The target is a BrnT family toxin from Cytophagales bacteria. The site in question combines hydrophobic side chains on its strands with neighboring loops and helices that carry several acidic residues, and the binder is a nanobody. All structures and binding effects described here are predicted by computer, and none has been measured in a lab.

Target sequence: MAEFQWDSANIKHVIQDYPERANTTEEVESLFDDPKFNPLPDRVDSRGEQQYSGVGRSNQNRLLFVAFSVRNGQIRPISCRPAGRKARDSYAQDQEKTD

Starting nanobody: QVQLVESGGGLVQPGGSLRLSCVDSRSSLRVIRANWYRQAPGKERELVAALIGRNLAIYADSVKGRFTISRDNAKNTVYLQMRDLKPEDTAVYYCNLLLEGSRRYTPWGQGTQVTVSS

Folding the sequences together gives this model.
């Protein structure tokens, strides 16, 4: 069973609609391997689906913001973009430690 | 040599509780992600719970509110606390871990059997 859910709809929105962002599915997925990645609930959409967001460092050493949902136990990315200055500053201050 | 060990299963009555454990005996590395899966006879292995990043736990709809995934970094152990168990929770439970610095999840262990029967 695949850990991530990609179909034509979210590939279009996450990758194809924003070519300037140079996103790939591989890089988006790599954010979830960052030990400092700390996603939080963001919003519940009009269909009742819980959305999450967080900032992570990718396998290309970019600091990216990702929004996603979880469906059938799979992570479904919704959007991914370069982190803004506030998020970059917050990420740099966060400590890499086990709780 | 990587050896993941699941334990804590057993026979329990409906409504009962069990706590499953998952440990990698080889490593002191921090657990980045962890998954619990289950597989009933004749069915595909399905995700039950996952730890993603530092603070996010996600669950299959069928276990939400009854199961809790957690980790104890001092023991390098991941747990699945199961409460209000039902006959449909009967399965072999497996875990795998993504450790800091690794590019692959740990190989499957033998799993631990959970049987919920009146």

Residues are numbered sequentially along each chain, not by an antibody scheme. Every mutation is in the nanobody, and each design is compared with its parent, the best design so far.

Q: In CDR2, L56 rests against the target's P39, Y52 and F68. What does L56I do?

A: The design is less likely to bind, by the model, and has no reliable placement on the target. Isoleucine is just as greasy as leucine but branches closer to the backbone, so shape probably matters in this patch.

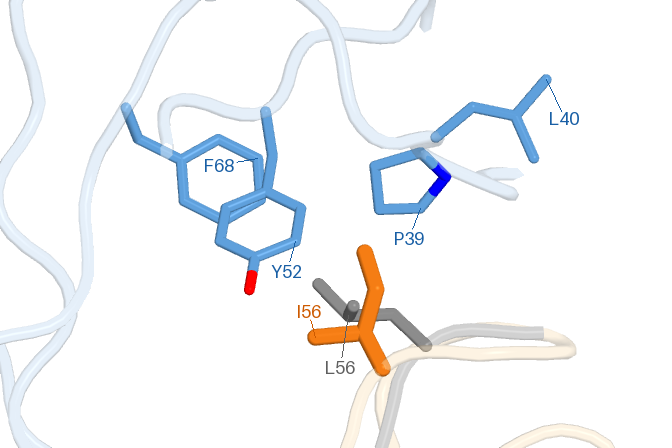
L56I, with the old side chain in gray, the new one in orange, and target residues P39, L40, Y52 and F68 in blue. Here and below, any dashes link polar atoms that lie close in one sampled model; the text counts only contacts that most of the models share.

Q: G53, also in CDR2, grazes the target's F37 and P39. How does G53D fare?

A: It is a large predicted loss, with no dependable binding pose. Aspartate may put a poorly solvated negative charge beside hydrophobic residues, on a surface that is already acidic.

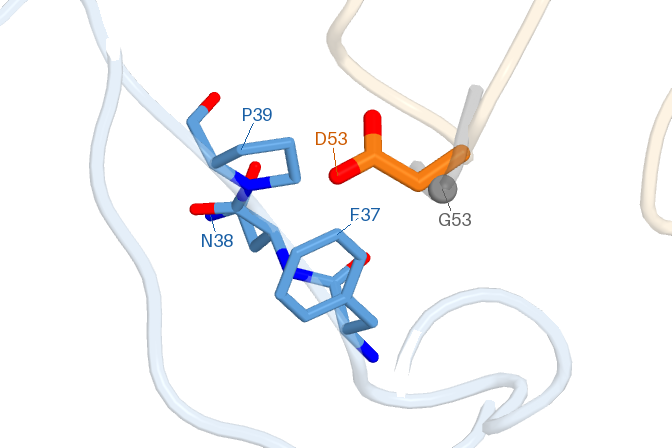
G53D laid onto the parent's pose, beside target F37, N38 and P39.

Q: E100 in CDR3 sits near another negative charge, the target's E96. What comes of E100R?

A: Predicted binding is essentially unchanged, and the parent stays. R100 forms a salt bridge with target E96, and the nanobody's I52 picks up target F68. The bridge may be too exposed to water to be worth much.

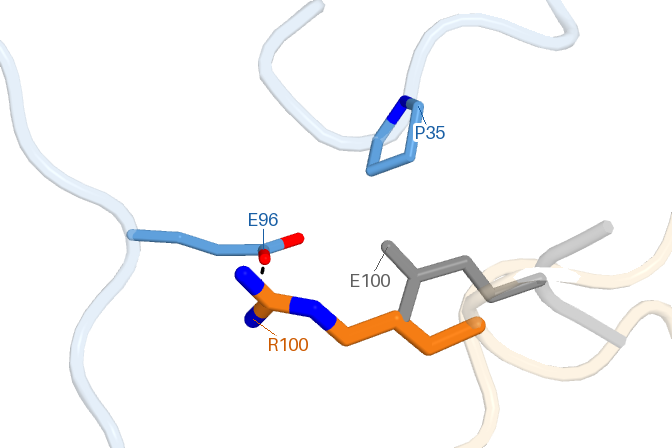
E100R with target P35 and E96.

Q: Along CDR2, G53 brushes target F37 and P39, L56 meets target P39, Y52 and F68, and I58 meets target V70. R54 lies against target N38, pairs with D94 and hydrogen-bonds to the Q95 backbone. What about G53D/R54Q/L56D/I58T?

A: The combination is computed to be strongly unfavorable, and no clear complex emerges. G53D was damaging alone and could suffice, though making hydrophobic positions polar may add to the cost.

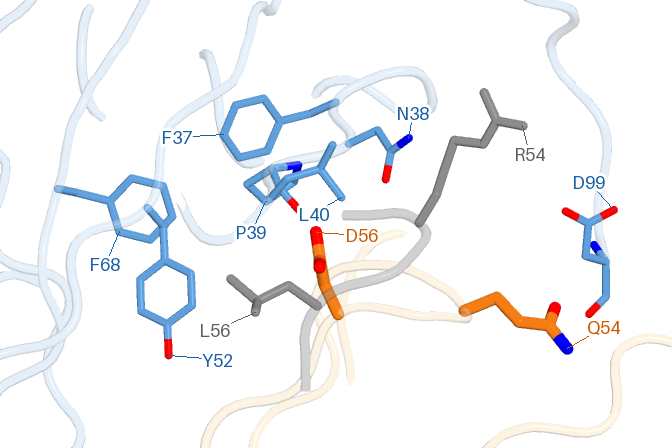
R54Q and L56D laid onto the parent's pose, near target N38, P39, Y52 and F68.

Q: R33 in CDR1 forms salt bridges with the target's E3 and D33 and leans on its F32. What happens with R33Y?

A: The nanobody becomes far less likely to bind, by the model, and its position is uncertain. Tyrosine could pack against an aromatic ring, but it lacks the positive charge that presumably anchors this loop to the acids.

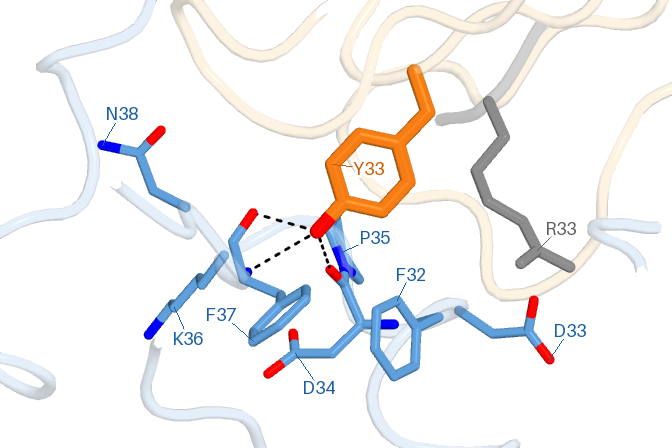
R33Y beside the target stretch from F32 to N38.

Q: In CDR1, R30 contacts target E96 and K97, and I32 contacts target P35. In CDR2, I52 sits on target F37 and I75, while R54 engages target N38, D94 and Q95. How does R30S/I32V/I52V/R54V turn out?

A: A large predicted loss follows, without a trustworthy pose. Every side chain shrinks and the arginine charges go, so packing and electrostatic attraction may both suffer. No single mutation can be blamed.

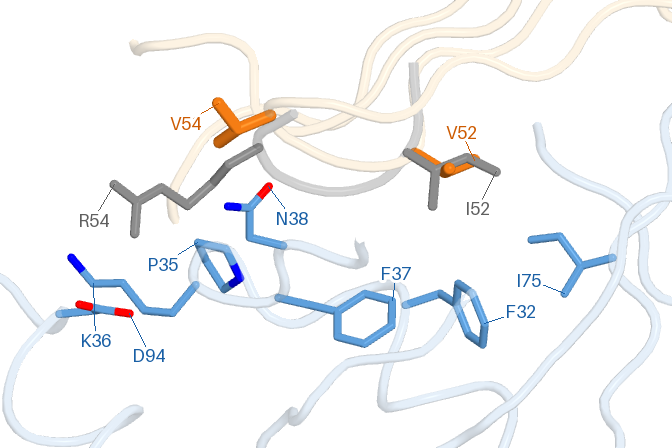
R54V and I52V with target F37, N38, I75 and D94.

Q: R30N/I52Y/R54K/Y105N revisits the residues touching target E96 and K97, F37 and I75, and N38 and D94. It also changes Y105 in CDR3, which skims target E3. What is the result?

A: It is computed to be unfavorable, and the model cannot place it with confidence. Tyrosine might crowd position 52, or lysine might miss arginine's hydrogen bonds, but the effects cannot be separated.

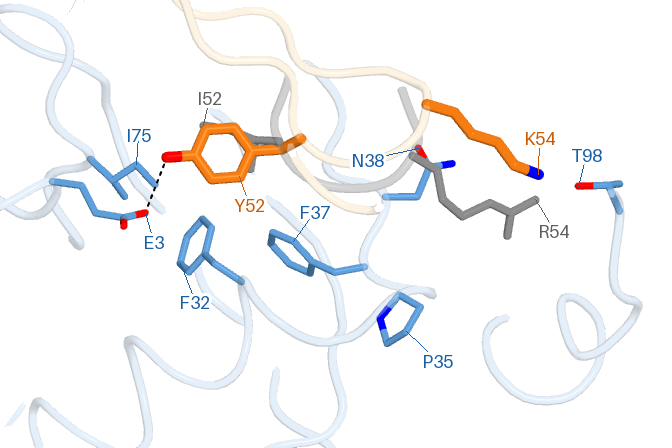
R54K and I52Y with target F32, F37, N38 and I75.

Q: L98 in CDR3 lies against the target's D33. What does L98K change?

A: It brings a large predicted gain and becomes the new parent. K98 makes a salt bridge with target D33, while the nanobody's E100 now touches target P35 and no longer sits close to target E96. The likely reason is that an acid once covered by a greasy side chain now has a charged partner.

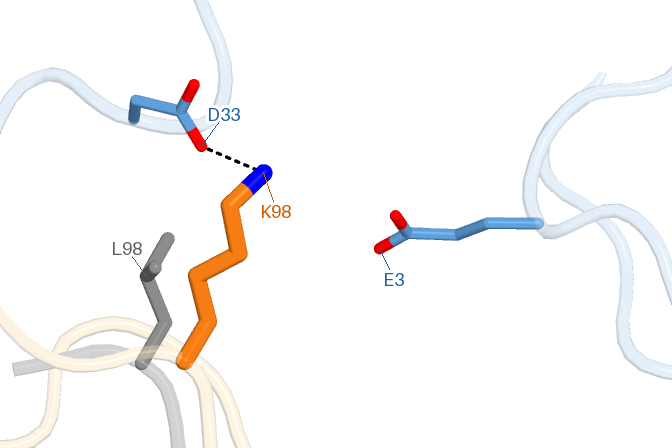
L98K with target E3 and D33.

Q: In this parent, R30 touches target P35, and R33 holds target E3, D33 and F32. I52 contacts target F32, F68 and I75, and I58 contacts target Y52 and V70. Where does R30L/R33Y/I52R/I58V lead?

A: By the model, this design is much less likely to bind, and it finds no convincing pose. R33Y was already costly alone, and I52R probably adds trouble by pushing a charge among hydrophobic side chains.

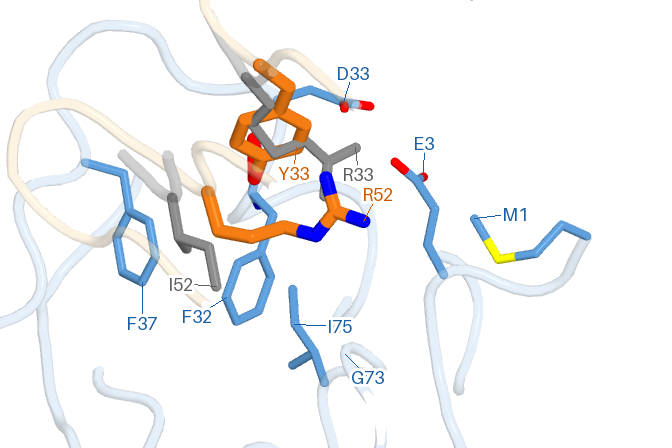
I52R and R33Y with target E3, F32, D33 and I75.

Q: G101 in CDR3 has no lasting contact with the target. Does G101A matter?

A: It is computed to be about neutral and is not kept. Alanine makes no steady contact either, and the loop seems to tolerate the extra methyl group.

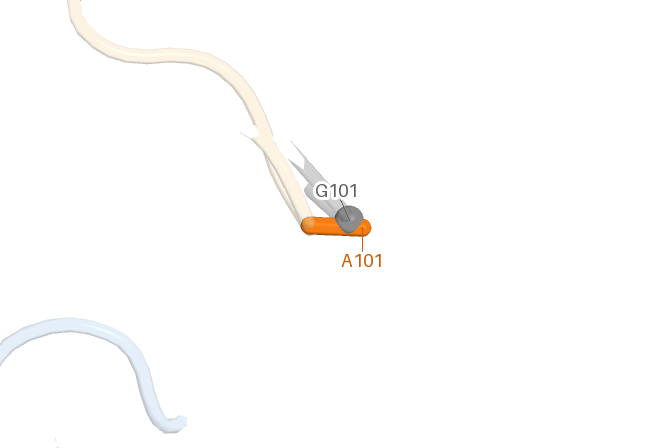
G101A, with no target residue close enough to draw.

Q: N55 in CDR2 hydrogen-bonds to the target's N38. How does N55T compare?

A: There is no clear predicted gain or loss, so the parent stands. Threonine keeps a hydrogen bond to target N38, adds one involving backbone and packs against the same residue. The richer contacts do not explain the flat result.

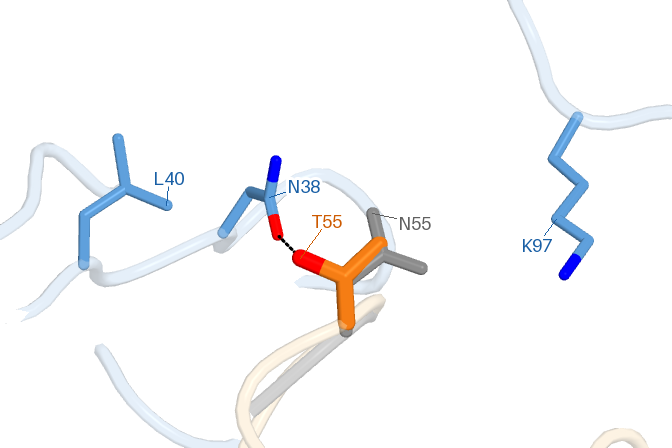
N55T with target N38, L40 and K97.

Q: G53 still makes only glancing contact with target F37 and P39. What does G53R do?

A: The design is more likely to bind, by the model, and takes over as parent, keeping L98K. R53 hydrogen-bonds to the backbone of target F32, D33 and D34 and lies across F37 and P39. The pose shifts: framework Y37 reaches target N72, I52 trades target F32 for V70, and I32 leaves target D33 and P35. Arginine can donate hydrogen bonds to backbone carbonyls and aspartate cannot, which may explain their opposite effects here.

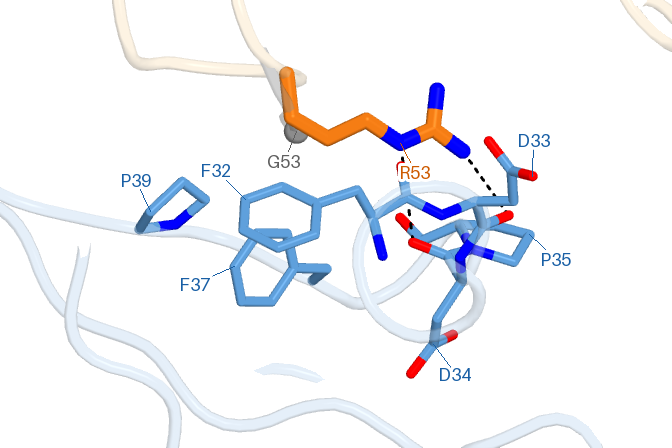
G53R with target F32, D33, D34, F37 and P39.

Q: Now I32 lightly touches target F32 and D33, and I52 rests on target F68 and V70. In CDR3, N96 grazes target M1, and K98 pairs with target E3 and D33. What about I32K/I52M/N96I/K98D?

A: The predicted loss is large, and no reliable complex remains. K98D is the natural suspect, since it points an acid at acids, but this design does not isolate it.

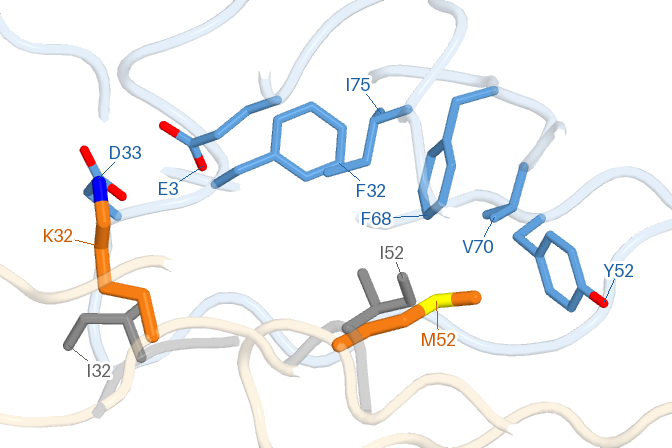
I52M and I32K laid onto the parent's pose, near target F32, D33, F68 and V70.

Q: R33 bridges target E3 and D33 and contacts F32 and I75, while L56 sits on target P39, Y52 and F68. In CDR3, R103 skims target E3, E26 and E29, and R104 touches target M1. How does R33I/L56P/R103S/R104W fare?

A: It is computed to be highly unfavorable, with the pose left unresolved. Removing arginines probably weakens attraction to the acidic surface, and proline may distort CDR2.

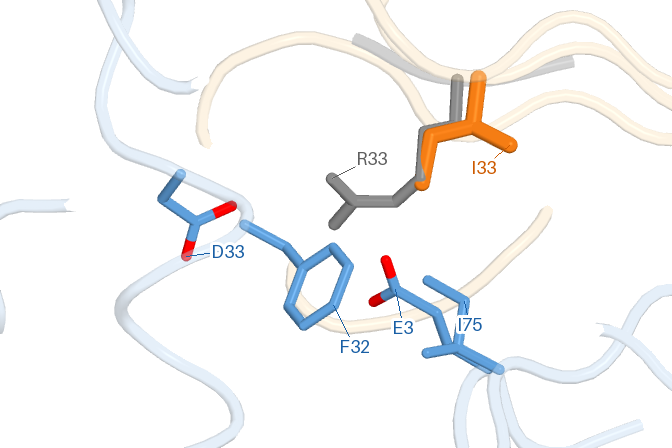
R33I with target E3, F32, D33 and I75.

Q: In the current parent, Y105 lies along target M1, A2 and E3 and hydrogen-bonds to the backbone of target M1 and G73. What follows from Y105W?

A: Binding is far less likely, by the model. W105 keeps only a faint contact with target E3, and the nanobody shifts. Its Y37 loses target N72, its I52 swaps target F68 for F32, and its I32 and I58 reach target P35 and G73, respectively. Tryptophan is bulkier and lacks tyrosine's hydroxyl, so it probably cannot sit the same way.

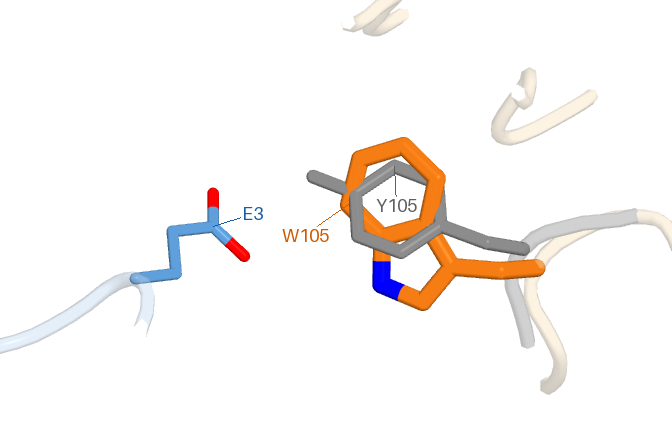
Y105W near target E3, with the parent laid onto the new pose.

Q: The nanobody's I52 nestles against target F68 and V70. What is the effect of I52L?

A: It is a predicted loss. Leucine keeps those contacts and adds target I75, but R33 loses its salt bridge to target D33 and its packing on F32, and R53 comes off target F37. The different branching seems to unsettle valuable neighbors.

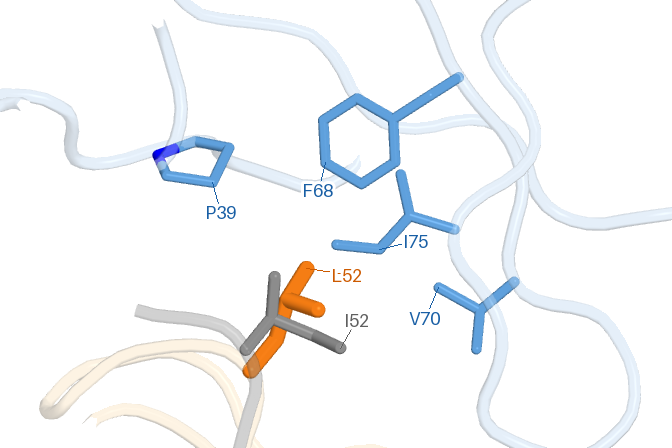
I52L with target P39, F68, V70 and I75.

Q: R53 bonds to the target backbone from F32 to D34 and covers F37 and P39, while A57 in CDR2 has no steady contact. N96 brushes target M1, and K98 pairs with target E3 and D33. How does R53G/A57T/N96D/K98R turn out?

A: The set is computed to be favorable and becomes the parent. R98 keeps the salt bridges, G53 gives up the backbone hydrogen bonds, and T57 and D96 make no stable contact. I32 gains target D33 and R54 gains target P35 and K36, while Y37 loses target N72 and I52 loses target V70. Arginine's broad charged group may suit the acids better than lysine's, but the contacts do not clearly explain the gain, and no one mutation can be credited.

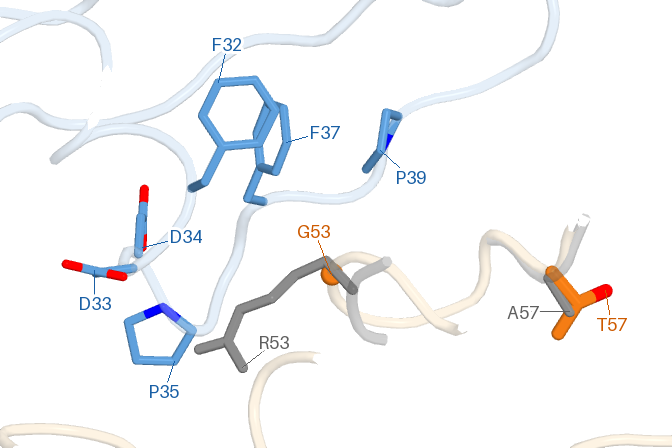
R53G and A57T with target F32, D33, D34, F37 and P39.

Q: R98 forms salt bridges with target E3 and D33. What does R98P do?

A: The design is less likely to bind, by the model. Proline touches target E3 and R103 gains contact with target E29, but the salt bridges from position 98 are gone. That is the likely cost, perhaps along with backbone strain.

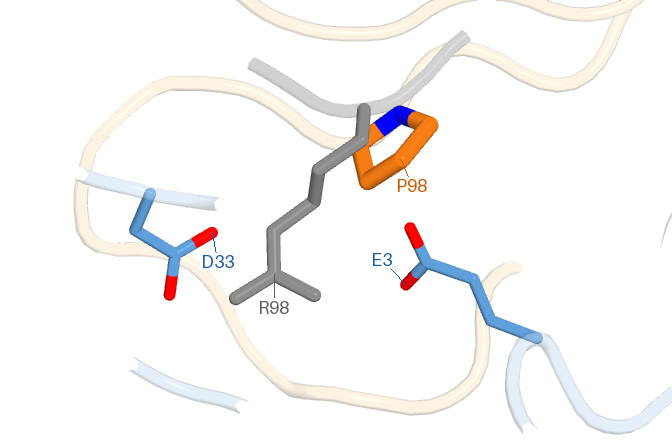
R98P with target E3 and D33.

The best design overall is the one produced by R53G/A57T/N96D/K98R. With glycine restored at 53, it differs from the start by A57T/N96D/L98R. By the model, it is far more likely to bind than the starting nanobody, and its interface is predicted with confidence.

Final nanobody: QVQLVESGGGLVQPGGSLRLSCVDSRSSLRVIRANWYRQAPGKERELVAALIGRNLTIYADSVKGRFTISRDNAKNTVYLQMRDLKPEDTAVYYCDLRLEGSRRYTPWGQGTQVTVSS

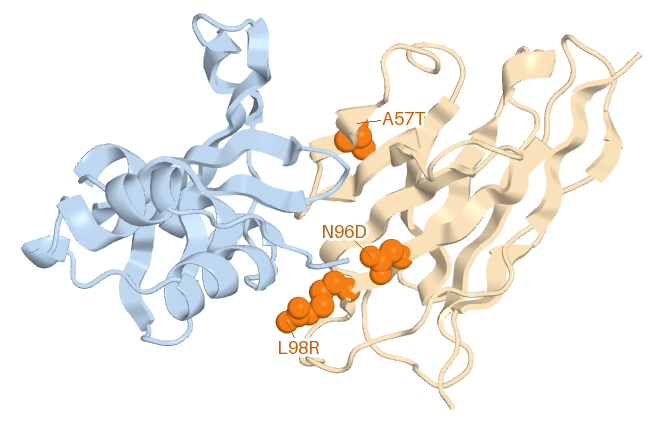
The final complex, with the target in pale blue, the nanobody in pale orange and the side chains that differ from the start as orange spheres.

For this target, the predictions favor positive charge facing its E3 and D33, supplied by arginine at nanobody position 33 and lysine or arginine at 98. They also favor closely fitted hydrophobic side chains in CDR2, where I52, L56 and I58 cover the target's F32, P39, Y52, F68, V70 and I75. Shape appears to count, since even exchanging leucine and isoleucine at 52 or 56 is a predicted loss.

Around that core, the nanobody's R54 and N55 hold the target loop near N38, and threonine serves about as well at 55. Position 53 accommodates glycine or arginine, and 105 favors tyrosine over tryptophan, while the changes tried at 100 and 101 make little difference. The predictions argue against aspartate at 53, against removing the positive charge at 33 or 98, and against judging a mutation by its own new contacts without checking what its neighbors lose.